# Walking a Nanobody Across a DUF1643 Domain

The target is a DUF1643 domain-containing protein from Pseudomonadota; the sequence used here may be only one domain of it. The binder is a nanobody, a single antibody domain that usually grips its target through three loops, CDR1, CDR2 and CDR3. Nothing described here has been made or tested in a laboratory: the structures and the effects on binding are all computed predictions.

Target sequence: MADRITRRHSDGGRRSTAVFSRCGVYRYALTREWGQGRRIAFVMLNPSVADHRRNDPTIARCESRARDLGATGYRIVNLFAFRATYPQELRGAADPVGPGNDATIRRAAAWADLVICAWGADGALLDRGAEVARMLRRDGYRLCHFGLTKNGAPRHPLYLPRALQPSFWD

Starting nanobody: QVQLVESGGGLVQPGRSLRLSCAASGYTYTFLVMAWYRQAPGKQRELVASILIDGSTSYADSVKGRFTISRDNGKNTVYLQMNSLKPEDTAVYYCNVSSNRYWGQGTQVTVSS

Here is the predicted structure of the unmutated complex.
Amino acid sequence: MADRITRRHSDGGRRSTAVFSRCGVYRYALTREWGQGRRIAFVMLNPSVADHRRNDPTIARCESRARDLGATGYRIVNLFAFRATYPQELRGAADPVGPGNDATIRRAAAWADLVICAWGADGALLDRGAEVARMLRRDGYRLCHFGLTKNGAPRHPLYLPRALQPSFWD
Amino acid sequence: QVQLVESGGGLVQPGRSLRLSCAASGYTYTFLVMAWYRQAPGKQRELVASILIDGSTSYADSVKGRFTISRDNGKNTVYLQMNSLKPEDTAVYYCNVSSNRYWGQGTQVTVSS
């Protein structure tokens, strides 16, 4: 049962949509589109301060990479929908995943032409990264990344060269 | 409307080769990802091979070294060269583009002695 609010913003030909829980504790999805064409889904760790109007540093990197790949839109979804600046805050949350978040991730994968995972090492919390990867692969989606940590987690985009191309996550 | 048309399936003996093709129409841009899946009777559909727009590929372990995926970006067409075919490769083969959104009707491959 999703108790959700959608916020919208348009600026300079870019249309943005952000889906929050009514209480504001969760951000389930952030979508930005500037044309009809290629779509990219990014599966990240958790939302921070970005919303329908503004980017944070992570979302700015995702947007620039989407544009470099010739996309005309992208959607951010998260292993954990709980809004937090620091990953340690996820450990204190009663439900860091958020009600109905799996369905939101699945809808983003179905919407996209390419699914890129970039949640970093903290995706190991609650085995969540492995759970989501298995769920999406069972549904038949191919997963990509911009690089893996030494323990096999898809790296966060802030720590990677901007010129890196996505690779399949076998 | 996007349409995907597979061709090249058939009945072959073990150890022989087949080449599958899938042509996409109704699109105005080159797909980021093209892929082949297969489904044997009573089994779930499984990913066989994928190819990114830059030519990078990925293969299921069961077909590595035997199958080769390739694409022609100008024609939005993806190919699967299947060498050293085994009875275990018997399945309906499906073309897929755009992650999981568009699918062909499938082409039957039967490997039987």

Residues are numbered sequentially along each chain shown, not by an antibody numbering scheme.

The site on the target mixes several kinds of surface. Arg38, Ile40 and Leu114 lie in strands, with Arg38 offering charge and the other two offering grease. Loops supply Asp113, Tyr141, Arg142 and, near the end of the chain, Pro166, Ser167 and Phe168. Ala109, Ala110 and Trp111 belong to a helix beside Asp113.

In the starting model, the binder's CDR1 lies over Arg38 and Leu114, its CDR2 leans on Phe168, and its CDR3 reaches Asp113 and Tyr141. The binder's Arg101 forms a salt bridge with the target's Asp113. Each candidate below is compared with the parent, meaning the best design so far.

## 1. Thr30, Leu52, Ser99 and Asn100

This candidate has isoleucine in place of Thr30, isoleucine in place of Leu52, threonine in place of Ser99 and glutamate in place of Asn100. In the parent, the backbone of Thr30 hydrogen-bonds to the target's Arg38, and Leu52 packs against Phe168. Ser99 pairs backbone to backbone with Asp113, while the Asn100 side chain bonds to the backbone of Asp139 and rests on Tyr141.

The four-substitution variant looks like a far worse binder than the parent in these predictions, so the parent stays. The model offers no trustworthy placement, so no new contacts can be read. Glutamate's negative charge near Asp139 may contribute, but the four effects cannot be separated.

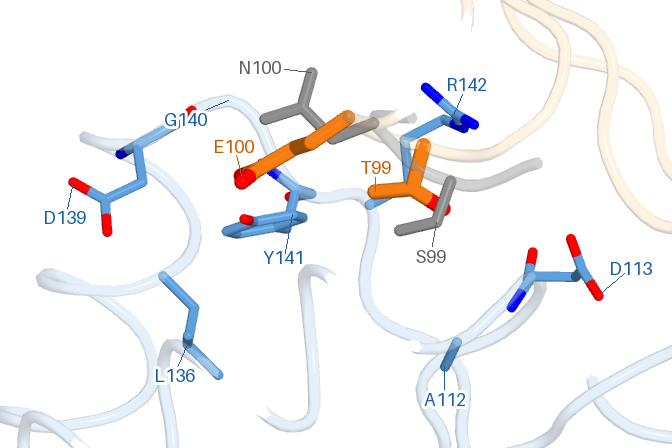
Threonine in place of Ser99 and glutamate in place of Asn100, laid onto the earlier pose near Asp113, Asp139 and Tyr141, with the old side chains gray, the new ones orange and the target's residues blue. These views use one predicted model apiece and draw its polar contacts as dashes; the text counts only contacts that most of the models share.

## 2. Tyr29 and Ser99

Here glycine stands in place of Tyr29 and threonine in place of Ser99. Tyr29, in CDR1, packs on the target's Gly37 and Arg38; Ser99 makes its backbone pairing with Asp113.

Bottom line on this pair: much poorer predicted binding, and the parent is kept. Again the complex cannot be placed with confidence. Glycine has no side chain to replace the tyrosine ring over Arg38, which may be part of the problem, though threonine could share the blame.

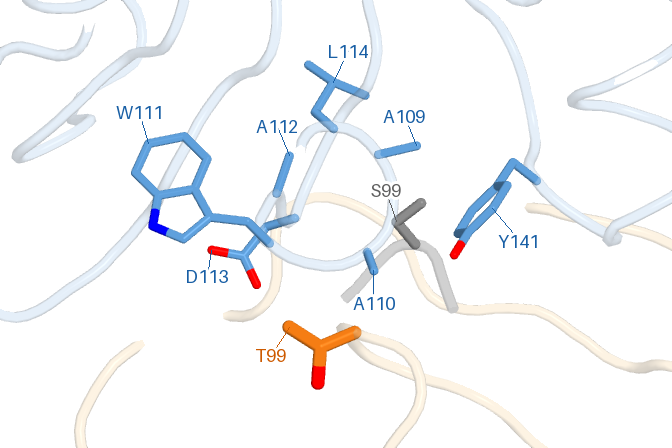
Threonine in place of Ser99, laid onto the earlier pose beside Trp111, Asp113 and Tyr141.

## 3. Thr30, Asn96, Ser98 and Ser99

The candidate carries glutamine in place of Thr30, glutamine in place of Asn96, histidine in place of Ser98 and tyrosine in place of Ser99. In the parent, Thr30 bonds to Arg38 through its backbone, and Asn96 hydrogen-bonds to Arg142. Ser98 and Ser99 both sit against Asp113, each with a hydrogen bond.

Predicted binding to the target is badly impaired with these four substitutions, and the parent remains. No reliable pose emerges. Two bulky rings now replace two small serines beside Asp113, so crowding is a reasonable suspicion, not a demonstrated cause.

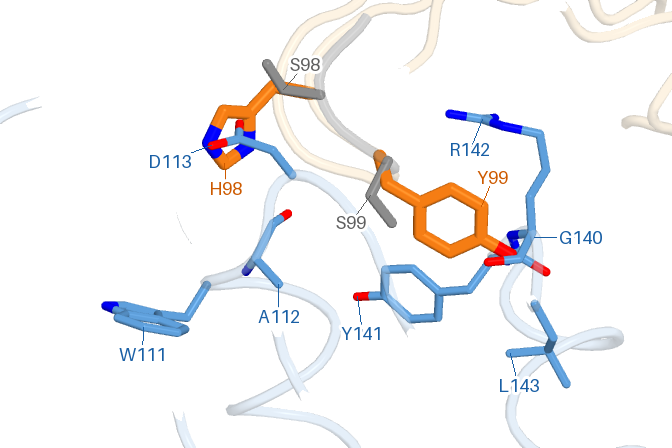
Histidine in place of Ser98 and tyrosine in place of Ser99, laid onto the earlier pose near Asp113, Tyr141 and Arg142.

## 4. Asn100

A single substitution puts isoleucine in place of Asn100. The asparagine side chain hydrogen-bonds to the backbone of the target's Asp139, and it also packs on Tyr141.

Predicted affinity after this change stands far below that of the parent, which is retained. The model cannot settle on a placement. Isoleucine cannot make the asparagine's hydrogen bond, but losing one such bond does not obviously explain so large a drop.

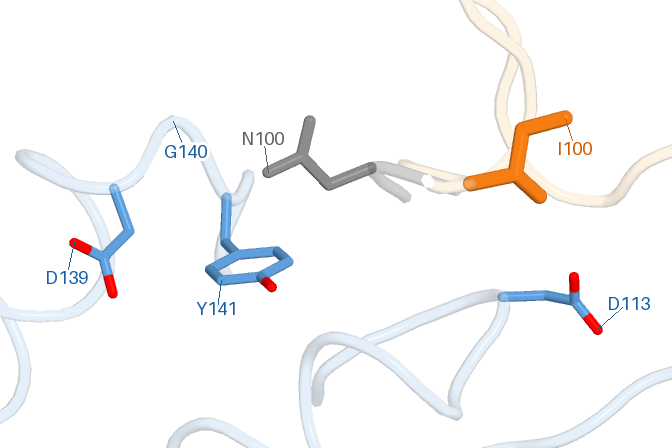
Isoleucine in place of Asn100, laid onto the earlier pose near Asp139, Gly140 and Tyr141.

## 5. Ser99

Lysine takes the place of Ser99, alone. The serine is small, packs on Asp113 and shares a backbone hydrogen bond with it.

The lysine variant looks like a far worse binder than the parent, as modelled, and is set aside. Its pose is too uncertain to interpret. Lysine's positive charge might have been expected to suit Asp113, so charge alone does not explain the result; the longer side chain may simply be hard to accommodate.

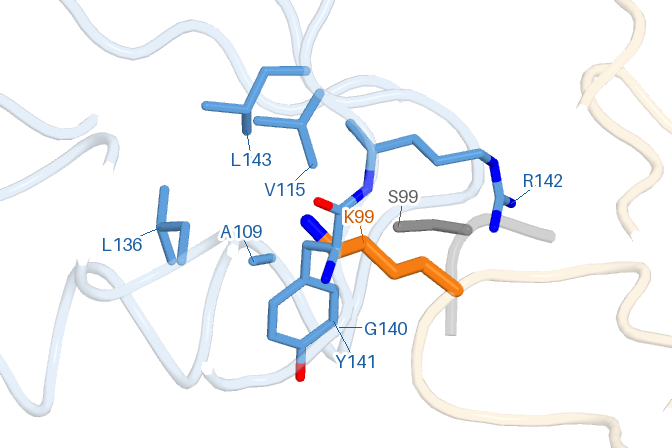
Lysine in place of Ser99, laid onto the earlier pose near Tyr141, Arg142 and Leu143.

## 6. Ser50, Thr57, Ser98 and Arg101

This candidate has lysine in place of Ser50, glutamate in place of Thr57, aspartate in place of Ser98 and asparagine in place of Arg101. Ser50 packs on the target's Phe168, which Thr57 only grazes. Ser98 hydrogen-bonds to Asp113. Arg101 bridges to Asp113 and bonds to the backbone of Trp111, despite lying close to the like-charged Arg39.

Bottom line on the group: far poorer binding is predicted, and the parent carries on. There is no dependable pose. Around Asp113 the binder loses a positive charge and gains a negative one, a likely handicap, although the CDR2 substitutions are not ruled out.

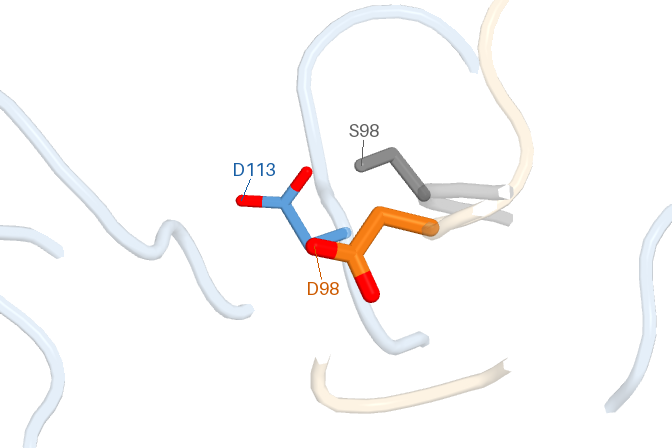
Aspartate in place of Ser98, laid onto the earlier pose facing the target's Asp113.

## 7. Ser99

Asparagine replaces Ser99, again as a lone substitution. The parent's serine still packs on Asp113 and pairs with its backbone.

Predicted binding to the target is improved with asparagine, and this candidate becomes the new parent. Asn99 now packs on Tyr141, and its side chain bonds to the backbone of Arg142. Ser50 gains a hydrogen bond to Arg142, and Arg101 gains bonds to the backbones of Ala110 and Ala112. In exchange, Val33 and Ala35 lose their packing on Arg142, and Tyr37 loses its hydrogen bond there. Asparagine's polar amide probably helps by offering hydrogen bonds that serine's shorter side chain does not make here.

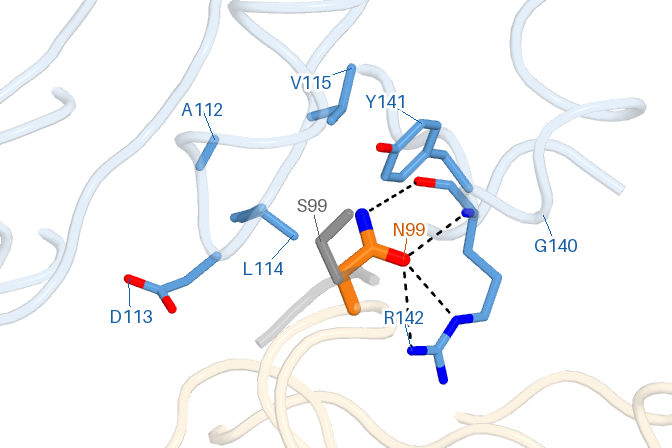
Asparagine in place of Ser99, near Asp113, Tyr141 and Arg142.

## 8. Val33 and Ile53

Leucine goes in place of both Val33 and Ile53. In the current parent, Val33 packs on the target's Leu114 and Phe168, while Ile53 just brushes Arg38.

Predicted affinity with the two leucines stands above that of the parent, so both are carried forward. Leu33 keeps its two greasy partners and adds contact with Arg142; Leu53 touches Arg38 as lightly as before. The larger nonpolar side chain at position 33 is the likelier source of the gain, but the pair was not split.

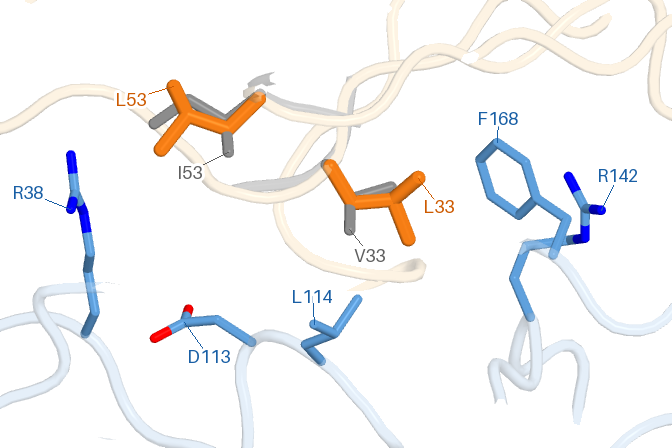
Leucine in place of Val33 and of Ile53, near Arg38, Leu114, Arg142 and Phe168.

## 9. Tyr29 and Asp54

Phenylalanine comes in place of Tyr29 and asparagine in place of Asp54. Tyr29 packs on Gly37 and Arg38. Asp54, in CDR2, makes only slight contact with the target's Gln165.

This variant looks like neither a better nor a worse binder than the parent, by prediction, and the parent stays unchanged. Phe29 keeps the same packing, suggesting that the ring matters more than its hydroxyl. Asn54 gains a hydrogen bond to the backbone of Pro166, and Leu52 now packs on Pro166 too, yet these extra contacts bring no clear overall gain.

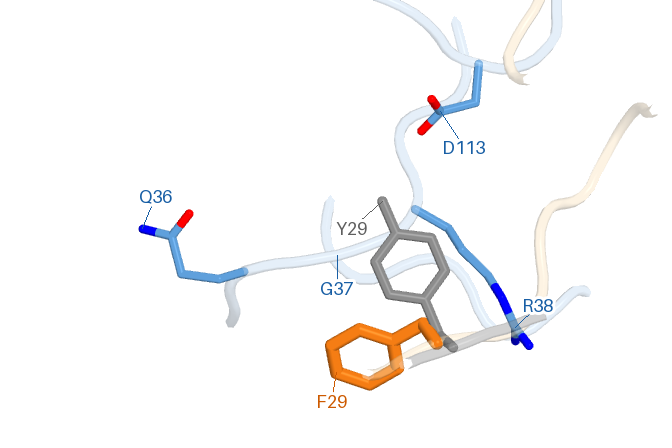
Phenylalanine in place of Tyr29, near Gly37 and Arg38.

## 10. Leu52

Asparagine replaces Leu52 by itself. In the parent, this CDR2 leucine packs among the target's Cys144, Ser167 and Phe168.

Bottom line on asparagine in place of Leu52: far poorer predicted binding, so the leucine remains in the parent. Asn52 packs on Gln165 instead. Nearby, Leu47 loses Arg142, and Ser58 loses both its packing on Phe168 and its hydrogen bond to Asp170. A polar side chain is probably a poor substitute for leucine beside Phe168.

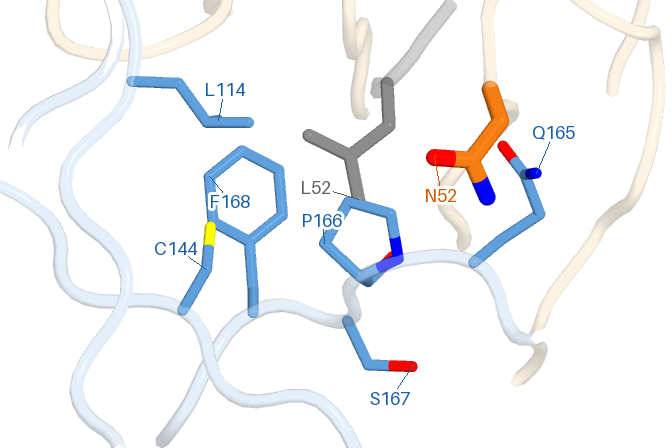
Asparagine in place of Leu52, near Cys144, Gln165, Ser167 and Phe168.

## 11. Tyr29, Asp54, Ser58 and Asn99

The candidate combines threonine in place of Tyr29, glutamine in place of Asp54, arginine in place of Ser58 and tryptophan in place of Asn99. Tyr29 covers Gly37 and Arg38, and Asp54 lightly meets Gln165. Ser58 packs on Phe168 and bonds to Asp170. Asn99 packs on Tyr141 and Arg142, with a side-chain bond to the latter's backbone.

Predicted binding to the target is severely impaired under this combination, and the parent holds. No pose can be trusted. Tryptophan is much bulkier than asparagine and may not fit at position 99, but three other substitutions cloud the verdict.

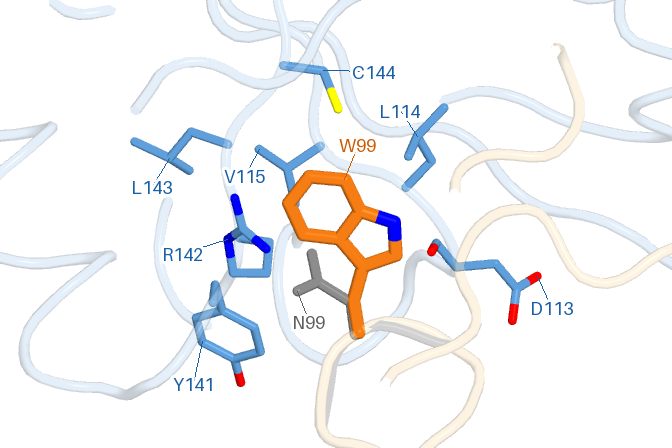
Tryptophan in place of Asn99, laid onto the earlier pose near Asp113, Tyr141 and Arg142.

## 12. Asp54, Ser56, Ser98 and Asn100

Four substitutions arrive together: asparagine in place of Asp54, aspartate in place of Ser56, glycine in place of Ser98 and leucine in place of Asn100. Asp54 and Ser56 make only glancing contact with Gln165 and Phe168, respectively. Ser98 hydrogen-bonds to Asp113, and the Asn100 side chain bonds to the backbone of Gly140.

Predicted affinity after the four changes stands above that of the parent, and the candidate becomes the new parent. Asn54 bonds to the backbone of Pro166; Asp56 packs on Ser167 and bonds to the backbone of Phe168. Gly98 barely meets Ala112 and Asp113, while Leu100 packs on Gly140 and Tyr141. Asn99 exchanges its bond to Arg142's backbone for bonds to the backbones of Ala109 and Ala112, and packs on Asp113. The new polar contacts in CDR2 may help, but no single substitution can claim the gain.

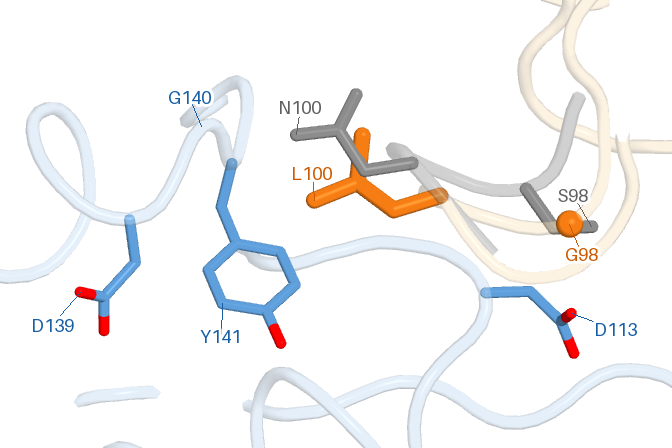
Glycine in place of Ser98 and leucine in place of Asn100, near Asp113, Gly140 and Tyr141.

## 13. Leu52

Phenylalanine takes the place of Leu52, which packs on Cys144, Ser167 and Phe168.

The phenylalanine variant looks like a far worse binder than the parent in the model, and leucine stays. Phe52 reaches Leu114, Pro166 and Phe168, but its neighbors pay: Leu33 loses Leu114, Ser50 its bond to Arg142, and Asn54 its bond to Pro166's backbone. The ring is nonpolar like leucine but larger, and probably disturbs the surrounding fit.

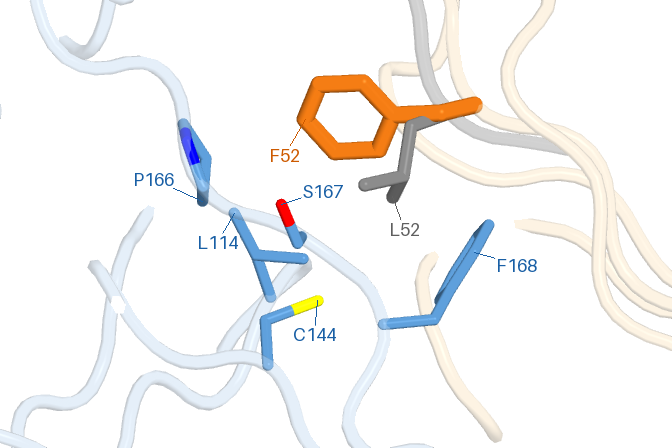
Phenylalanine in place of Leu52, near Leu114, Cys144, Pro166 and Phe168.

## 14. Thr30, Leu53, Asn54 and Leu100

This candidate has isoleucine in place of Thr30, isoleucine in place of Leu53, lysine in place of Asn54 and arginine in place of Leu100. The backbone of Thr30 bonds to Arg38, which Leu53 lightly touches. Asn54 bonds to the backbone of Pro166, and Leu100 packs on Gly140 and Tyr141.

Bottom line on the quartet: poorer predicted binding, plainly though not drastically, and the parent survives. Ile30 only grazes Arg38, Ile53 meets Leu69 faintly, and Lys54 packs on Gln165. Arg100 keeps leucine's packing and adds a bond to the backbone of Asp139, but Asn99 loses its bond to Ala109 and its packing on Tyr141. Those lost contacts plausibly outweigh the new one; which substitution is responsible remains open.

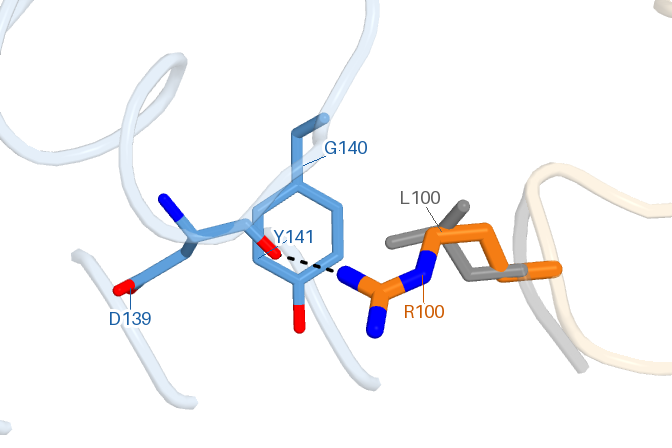
Arginine in place of Leu100, near Asp139, Gly140 and Tyr141.

## 15. Ser50, Ile51, Thr57 and Asn99

The last candidate places leucine at Ser50, lysine at Ile51, isoleucine at Thr57 and aspartate at Asn99. Ser50 hydrogen-bonds to Arg142 and packs on Phe168, which Ile51 and Thr57 scarcely contact. Asn99 bonds to the backbones of Ala109 and Ala112 and packs on Ala112, Asp113 and Tyr141.

Predicted binding to the target is strongly impaired with this set, so the parent stands. The pose is unreliable. Aspartate at position 99 would put a second negative charge near Asp113, a plausible penalty, but the CDR2 changes may matter as much.

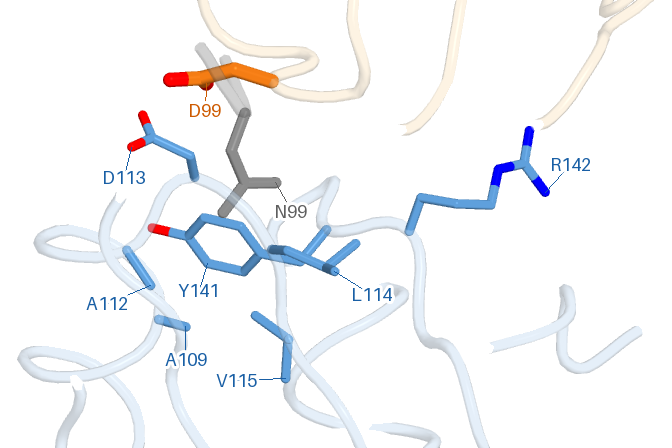
Aspartate in place of Asn99, near Ala109, Ala112, Asp113 and Tyr141.

## The design that remains

The best design overall is the candidate from section 12, predicted to bind far better than the starting nanobody. It combines Leu33, Leu53, Asn54, Asp56, Gly98, Asn99 and Leu100.

Final nanobody: QVQLVESGGGLVQPGRSLRLSCAASGYTYTFLLMAWYRQAPGKQRELVASILLNGDTSYADSVKGRFTISRDNGKNTVYLQMNSLKPEDTAVYYCNVGNLRYWGQGTQVTVSS

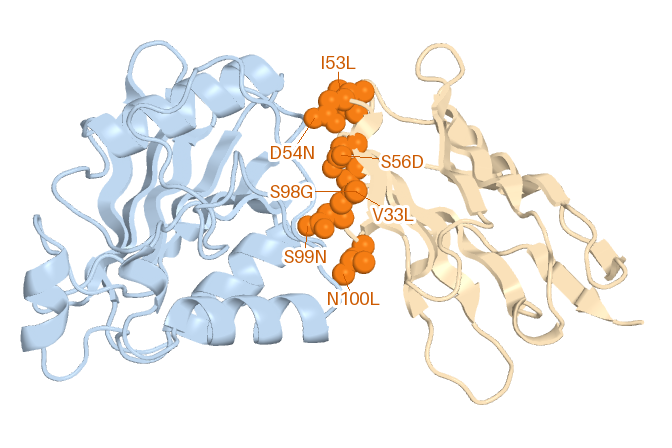
The whole final complex, with the target pale blue, the binder pale orange and the side chains that differ from the start shown as orange spheres.

## What this target wants from a binder

The predictions favor a greasy core in the binder, with leucine at position 52 against Cys144 and Phe168. This is the firmest CDR2 lesson: asparagine and phenylalanine each fail there alone. Leucine at 33, over Leu114 and Phe168, also looks favorable, though it came with Leu53. At position 29, an aromatic ring over Gly37 and Arg38 seems worth keeping.

In CDR3, position 99 favors asparagine. Its advantage over serine is isolated, as is lysine's failure; threonine, tyrosine, tryptophan and aspartate appear only in losing combinations. Position 100 is subtler: isoleucine fails alone in the starting design, yet leucine belongs to a winning group in a later one, so being nonpolar does not decide the matter. Arg101 is best left to its salt bridge with Asp113, though its replacement was tried only in company.

Around the CDR2 edge, the predictions favor small or polar side chains that can hydrogen-bond: Ser50 to Arg142, Asn54 and Asp56 to the backbones of Pro166 and Phe168, and Ser58 to Asp170. The evidence for each is shared with other substitutions. What to avoid is clearer in outline: polar or oversized replacements for Leu52, a long charged chain at 99 and, more tentatively, extra negative charge near Asp113.